# Design review: a nanobody against a Dabb family protein

The target is a Dabb family protein from Cytophagaceae.

Target sequence: MLSPISHTAVLKFKPAVSEQEKLEFFKALKNLESISGVQKLEISKQISTKNHFEYFFSMIFDTQEIYDAYSNHSLHNEFVQTYWIPLVEDFMEIDTIKI

Starting nanobody, numbered sequentially rather than by an antibody scheme: EVQLVESGGGVVQPGGSLRLSCAASGFISSTEALYWYRQAAGIERELIASIFNEDKPYYVDSVKGRFTISRDNSENTMYLQMNSLRAEDTGLYYCAKPAVPGSRARSGRVDENLVWGQGTLVTVSS

Co-folded model of the target and the binder:
């Protein structure tokens, strides 16, 4: 009876990251949809000037067990090491359930 | 705990070459990425190169064509070949790896989730 988990992150790229590198980053991020249990992947650009984050993404997982399996999946780990760590400067992750 | 130790730094003239090494105290999986960072005086550490597997190097634009990253998984060692060195390449060079491979993402600065070596100094001066 627990609500699904909404996994959300906002991020800012390192200053030297090119537009081509951002496109490759988002292509790799979209490929994470292939991991079992990933639902409703959304990728968006921030338009507010009230903070420094540039982009947003979210996913939904039905259970904590499914989310944990995603976090430990080899494709996720490769994405983090190949794209996230080299290109992202700062980020905030917020995981929620509906009240 | 795996420790990282850099070596190969020194003083060279502009246009010279150096080869840096990063030795790990324990096993590094071929599925773990390895990174080179550098820190010039008064500036934050910056990523300059990474390697995932042996075939997937990445370089920032300022070092492309001049620097080559490689790794020897049988010796748990990574290398940085630096050619055509310039004065702006002067700095402290660090190797790094993910602190917890496959662990949970967290908020904050990305470089705070890495394990670092002590650094090796490269000085390019005429």

All structures and binding outcomes described here are computed predictions, and none has been measured.

## Trial 1: Tyr35 to Leu and Ser107 to Ile

With Tyr35 to Leu in CDR1 and Ser107 to Ile in CDR3, predicted affinity is far lower than for the starting design. The binder's Tyr35 hydrogen-bonds to the backbone of target Gln81 and rests against target Ile85, while its Ser107 lies against target Met92. The variant has no reliable bound structure. Both substitutions remove a hydroxyl, but their effects cannot be separated. The starting design remains the running best.

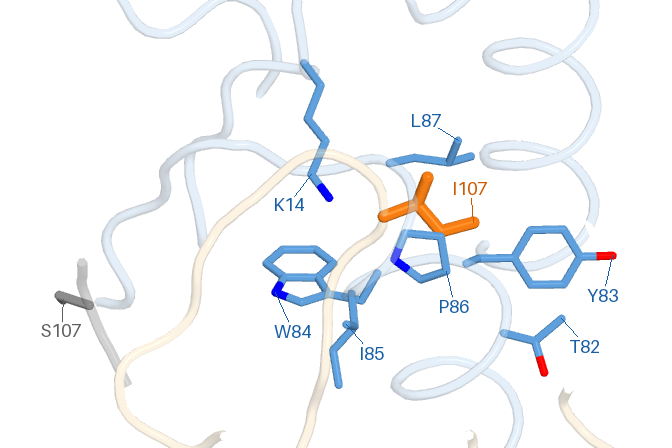
Ser107 to Ile, overlaid on the earlier pose with target Trp84, Ile85 and Pro86, showing the old side chain in gray, the new in orange and target residues in blue. Here and below, any dashes link polar atoms that lie close in one sampled model; the text counts only contacts that most of the models share.

## Trial 2: Ser50 to Arg and Tyr58 to Asp

Two CDR2 substitutions, Ser50 to Arg and Tyr58 to Asp, together rank far below the running best. Ser50 only grazes target Pro86, whereas the binder's Tyr58 hydrogen-bonds to target Glu21 and covers target Pro86 and Leu87. The variant cannot be placed with confidence. Plausibly, aspartate gives up the ring's packing and repels the glutamate, while arginine crowds the serine's site.

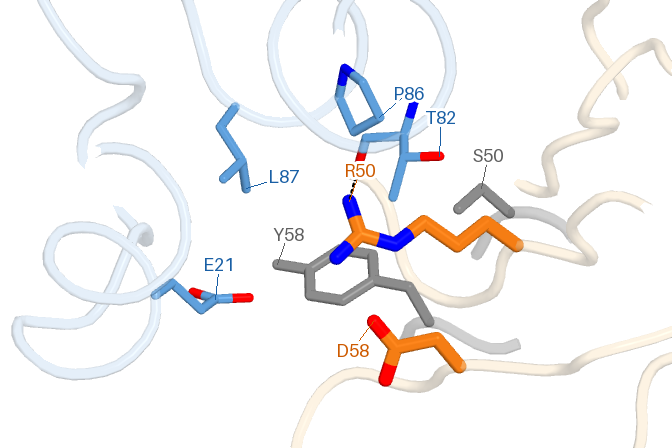
Tyr58 to Asp and Ser50 to Arg, with target Glu21, Thr82, Pro86 and Leu87.

## Trial 3: Ala33 to Asn and Phe52 to Tyr

Combining Ala33 to Asn in CDR1 with Phe52 to Tyr in CDR2 is expected to reduce affinity sharply. Both original residues lie against target Gln81, to which the alanine also makes a backbone hydrogen bond, and the phenylalanine reaches target Glu78 as well. No dependable complex emerges. Two larger, more polar side chains may crowd the glutamine, though either alone could be responsible.

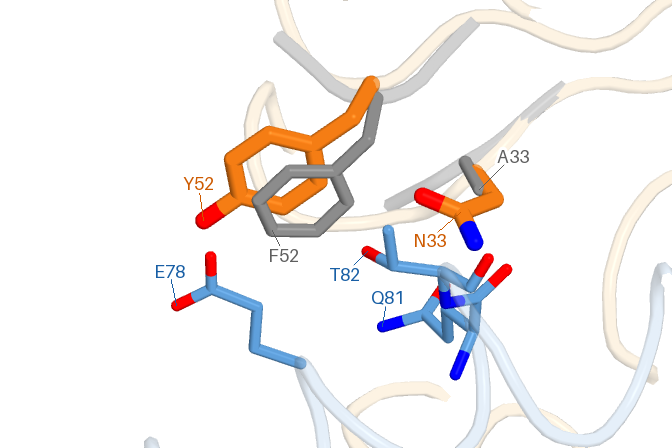
Phe52 to Tyr and Ala33 to Asn, overlaid on the earlier pose with target Glu78, Gln81 and Thr82.

## Trial 4: Phe52 to His

On its own, Phe52 to His ranks far lower than the running best. Phenylalanine offers a broad nonpolar face to Glu78 and Gln81 on the target's helix. Histidine is smaller and more polar, and probably covers that surface less well, although the variant's placement is too uncertain to show new contacts.

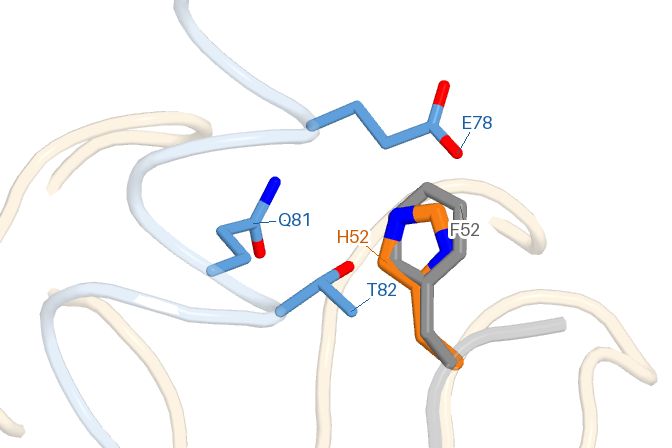
Phe52 to His, overlaid on the earlier pose with target Glu78, Gln81 and Thr82.

## Trial 5: Tyr58 to Phe and Gly108 to Leu

Predicted affinity is much lower after Tyr58 to Phe in CDR2 and Gly108 to Leu in CDR3. Phenylalanine keeps the ring but lacks the hydroxyl that bonds to target Glu21. The binder's Gly108 pairs backbone to backbone with Phe91 on a target strand, and leucine may not fit that geometry. With no credible pose for the variant, neither explanation can be singled out.

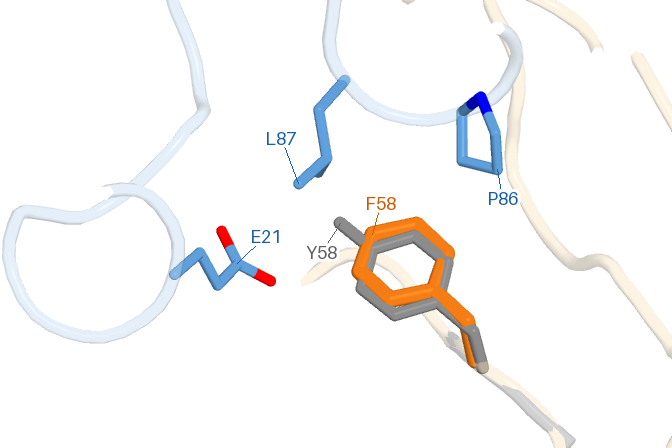
Tyr58 to Phe, overlaid on the earlier pose with target Glu21, Pro86 and Leu87.

## Trial 6: Val110 to Arg

Val110 to Arg, in CDR3, is expected to reduce affinity greatly. Valine nestles among the target's Trp84, Ile85, Val88 and Phe91, a hydrophobic patch where helix gives way to strand. The variant finds no convincing binding mode, likely because a long, charged side chain is costly to bury there.

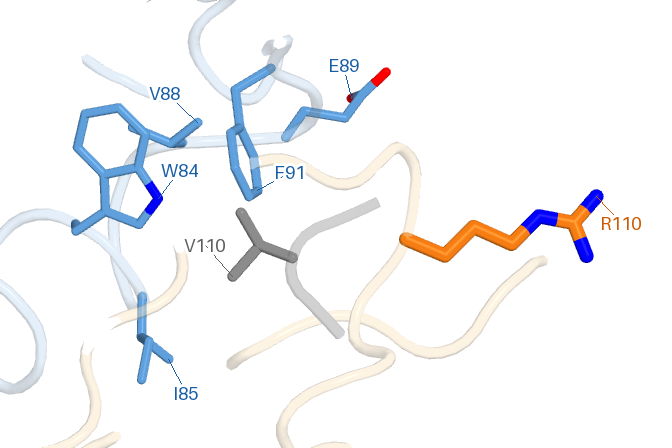
Val110 to Arg, overlaid on the earlier pose with target Trp84, Ile85, Val88 and Phe91.

## Trial 7: Ser107 to Leu

The single substitution Ser107 to Leu ranks far below the running best, which is still the starting design. Serine touches target Met92, a seemingly good partner for leucine, yet the variant has no trustworthy pose. The loop may need a small or polar residue here, which suggests that isoleucine contributes to the loss in trial 1.

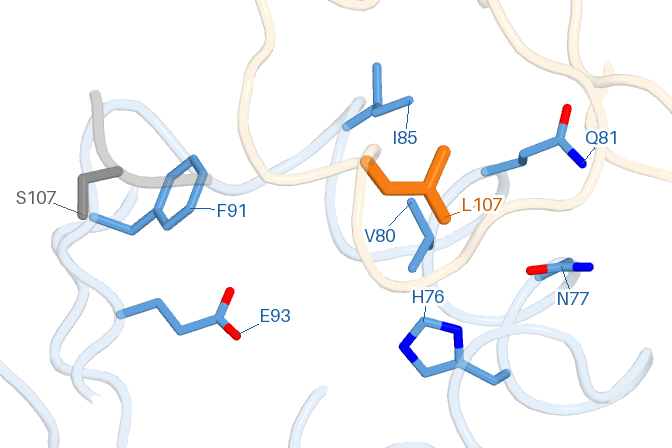
Ser107 to Leu, overlaid on the earlier pose with target residues including Val80, Phe91 and Glu93.

## Trial 8: Gly102 to Pro

With Gly102 to Pro in CDR3, predicted affinity is far higher. Glycine scarcely reaches target Asn77, whereas the proline ring sits against both Asn77 and Val80 on the target's helix. Elsewhere, the binder's Phe52, Lys56 and Ser103 gain contacts with target Thr82, Glu78 and Ser71, respectively, while its Pro98 leaves target Gln81. Proline probably helps both by adding nonpolar surface and by stiffening the loop. This variant becomes the running best.

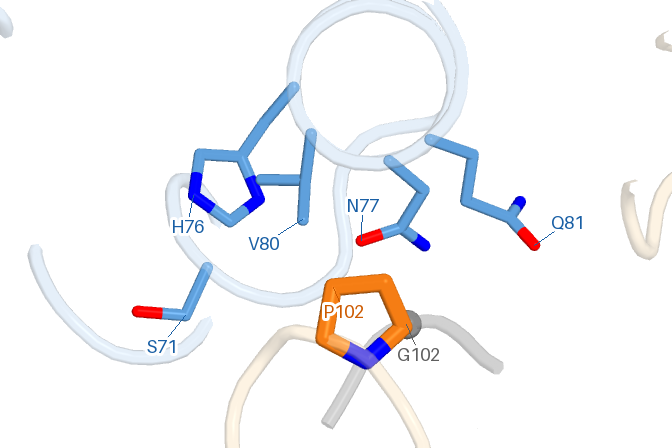
Gly102 to Pro, with target Ser71, His76, Asn77, Val80 and Gln81.

## Trial 9: Asn53 to Gly

Asn53 to Gly, in CDR2, leaves predicted affinity about the same. Neither residue makes a lasting contact with the target. The binder's Lys56 loses its contact with target Glu78, apparently at little cost. The substitution is not carried forward.

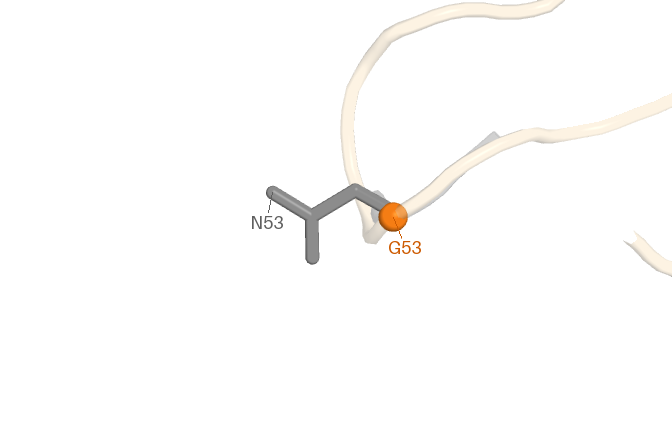
Asn53 to Gly, with no target residue near enough to be drawn.

## Trial 10: Ser103 to Gly

Changing Ser103 to Gly in CDR3 is expected to enhance affinity. Serine rests on target Ser71 and hydrogen-bonds to target Asn72, while glycine only brushes the target's Ser71 and His76. The contact between binder Lys56 and target Glu78 also disappears. These losses do not explain the gain, though glycine may allow an easier turn after the proline. The running best now carries Pro102 and Gly103.

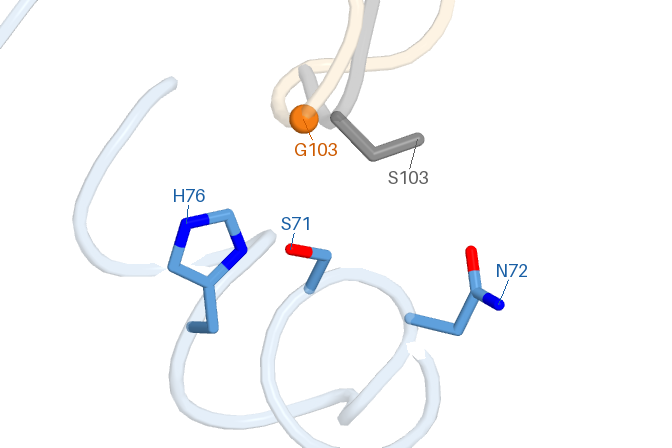
Ser103 to Gly, with target Ser71, Asn72 and His76.

## Trial 11: Ser107 to Tyr

Ser107 to Tyr ranks far lower. In the running best, this serine both touches target Met92 and hydrogen-bonds to the backbone of target Glu93. Tyrosine keeps only the methionine contact, and the binder's Arg109 loses a backbone hydrogen bond to target Asp90. A new backbone bond from binder Arg106 to target Glu93, and packing of binder Tyr58 against target Glu21, do not compensate. The bulky ring seems to disturb how CDR3 follows the strand.

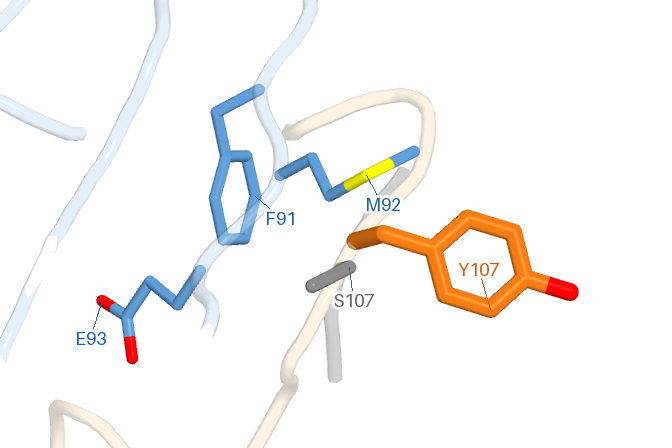
Ser107 to Tyr, with target Phe91, Met92 and Glu93.

## Trial 12: Ser50 to Thr and Arg109 to Asn

Pairing Ser50 to Thr in CDR2 with Arg109 to Asn in CDR3 gives a much lower predicted affinity. Arg109 lies along target Glu89, forms a salt bridge with it and makes a backbone hydrogen bond to target Asp90. The serine merely skims target Pro86. The variant has no reliable pose. Losing the charge pair is a likely cause, but threonine's added branch may also matter.

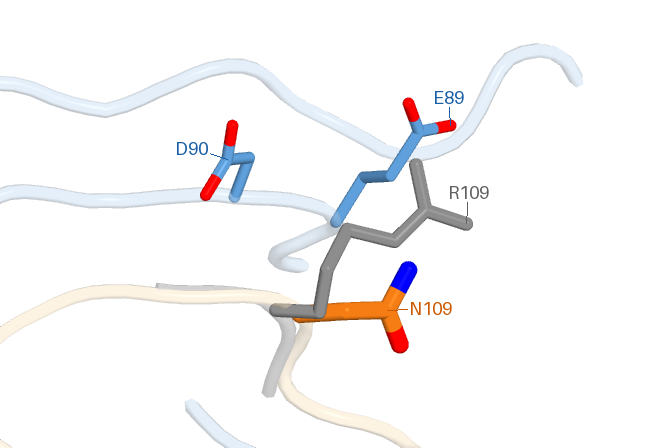
Arg109 to Asn, with target Glu89 and Asp90.

## Trial 13: Tyr35 to Trp

Tyr35 to Trp is expected to reduce affinity substantially. Tyrosine bonds to the backbone of target Gln81 and contacts target Ile85 and Pro86. Tryptophan touches Gln81 and Ile85 but gives up the hydrogen bond and the proline contact. In addition, binder Phe52 leaves target Thr82, and binder Glu44 comes near the like-charged target Glu89. The larger ring may nudge the nanobody out of position.

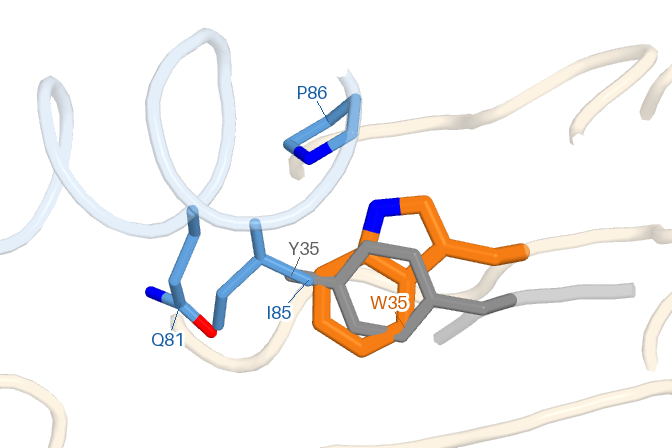
Tyr35 to Trp, with target Gln81, Ile85 and Pro86.

## Trial 14: Tyr35 to His and Ala105 to Leu

Together, Tyr35 to His in CDR1 and Ala105 to Leu in CDR3 rank higher than the running best. Histidine stays against target Ile85 and Pro86 without tyrosine's hydrogen bond, so that bond appears dispensable here. Leucine lightly touches target Val80, Trp84 and Phe91, where alanine only grazes Phe91.

The backbone bond of binder Thr31 moves from target Gln81 to Asn77, and binder Leu47 and Ser50 gain packing against target Lys14 and Pro86, respectively. Contacts of binder Phe52 with target Thr82 and binder Pro102 with target Gln81 are lost. A compact ring and extra nonpolar reach may improve the fit, but neither can be credited alone. Both substitutions are carried forward.

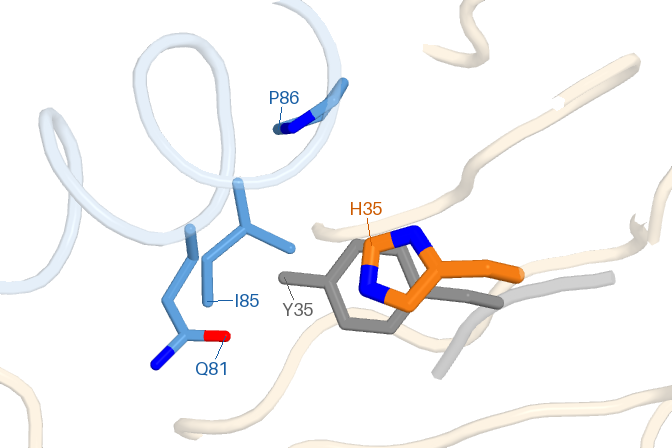
Tyr35 to His, with target Gln81, Ile85 and Pro86.

## Trial 15: Asn53 to Gly

Made on the new running best, Asn53 to Gly again ranks about level. The position still has no stable target contact. Binder Phe52 regains target Thr82, while binder Ser50 and Pro98 slip off target Pro86 and Ile85, with no evident net effect. Asn53 stays.

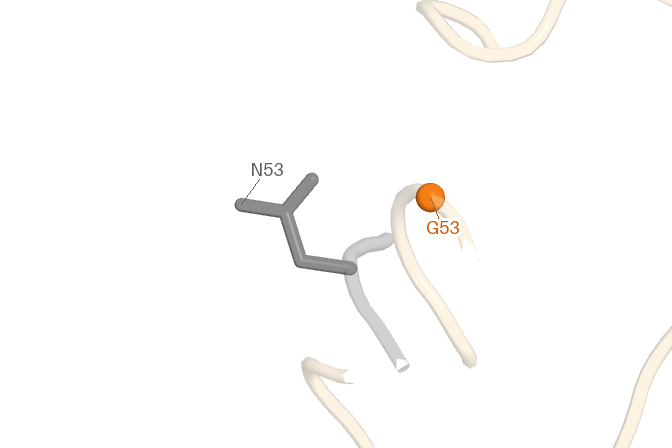
Asn53 to Gly, with no target residue within drawing distance.

## Trial 16: Thr31 to Glu and Phe52 to Tyr

Predicted affinity is essentially unchanged by Thr31 to Glu in CDR1 plus Phe52 to Tyr in CDR2. Position 31 bonds to target Asn77 through its backbone, which glutamate preserves. Tyrosine keeps the ring's contacts with target Glu78 and Gln81 and adds Thr82. Binder Arg109 gains packing against target Glu89, while binder Ser50 leaves target Pro86. This tolerance points toward Ala33 to Asn as the problem in trial 3, although the backgrounds differ. Neither substitution is kept.

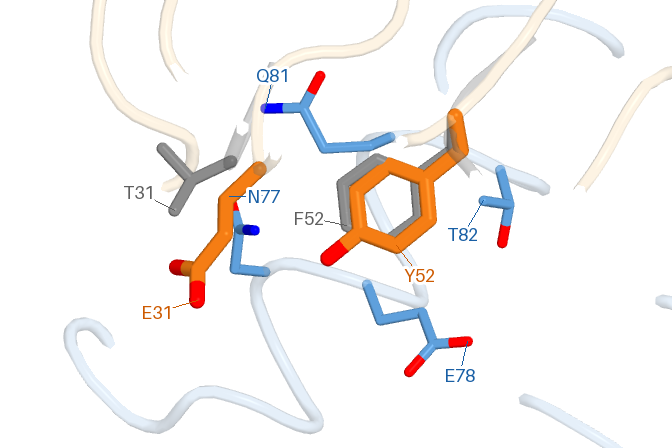
Phe52 to Tyr and Thr31 to Glu, with target Asn77, Glu78, Gln81 and Thr82.

## Trial 17: Glu32 to Arg and Ser107 to Arg

The variant with Glu32 to Arg in CDR1 and Ser107 to Arg in CDR3 ranks far lower. Either residue at position 32 hardly reaches target Gln81. At 107, arginine lies against target Met92 but loses serine's bond to the target Glu93 backbone. Binder Asp111 gains a salt bridge with target Lys14 and binder Arg109 settles against target Glu89, while binder Ser50 leaves target Pro86. The other results at 107 make that substitution the likelier cause, and the running best stands.

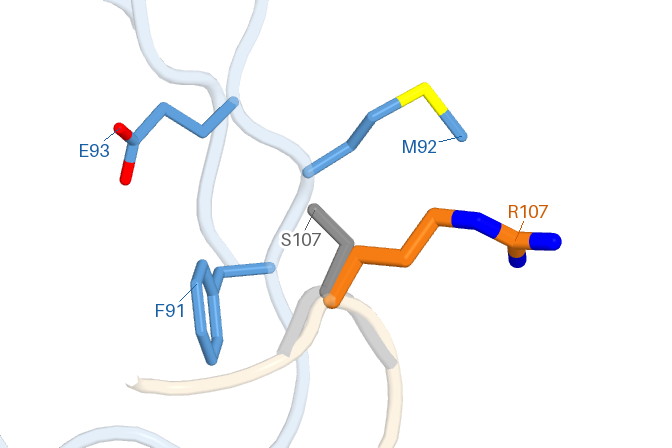
Ser107 to Arg, with target Phe91, Met92 and Glu93.

## The overall best design

The best design comes from trial 14 and carries Tyr35 to His, Gly102 to Pro, Ser103 to Gly and Ala105 to Leu. Its predicted affinity is far higher than the starting design's, and its interface is modelled with confidence.

Final sequence: EVQLVESGGGVVQPGGSLRLSCAASGFISSTEALHWYRQAAGIERELIASIFNEDKPYYVDSVKGRFTISRDNSENTMYLQMNSLRAEDTGLYYCAKPAVPPGRLRSGRVDENLVWGQGTLVTVSS

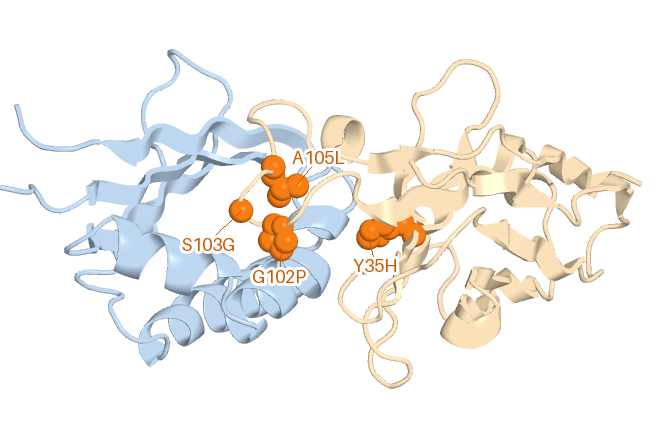
The final complex, with the target in pale blue, the binder in pale orange and side chains that differ from the start as orange spheres.

## What this target wants from a binder

Along the target's helical surface from Asn77 to Leu87, the predictions favor proline at binder position 102, glycine at 103, and phenylalanine or tyrosine at 52. They also favor the binder's His35 and Leu105 as a pair. Its small Ala33 and Ser50, and the Tyr58 that bonds to target Glu21, look worth keeping, though each is changed only alongside another residue.

Along the target's strand from Glu89 to Glu93, the predictions favor a closely fitting CDR3, with a small, hydrogen-bonding serine at 107 and a nonpolar valine at 110. Paired substitutions also suggest keeping glycine at 108 for backbone pairing and arginine at 109 opposite target Glu89.

Binder positions 31 and 53 appear to tolerate the substitutions tried. The predictions disfavor bulk at 107, positive charge at 110, histidine at 52 and tryptophan at 35.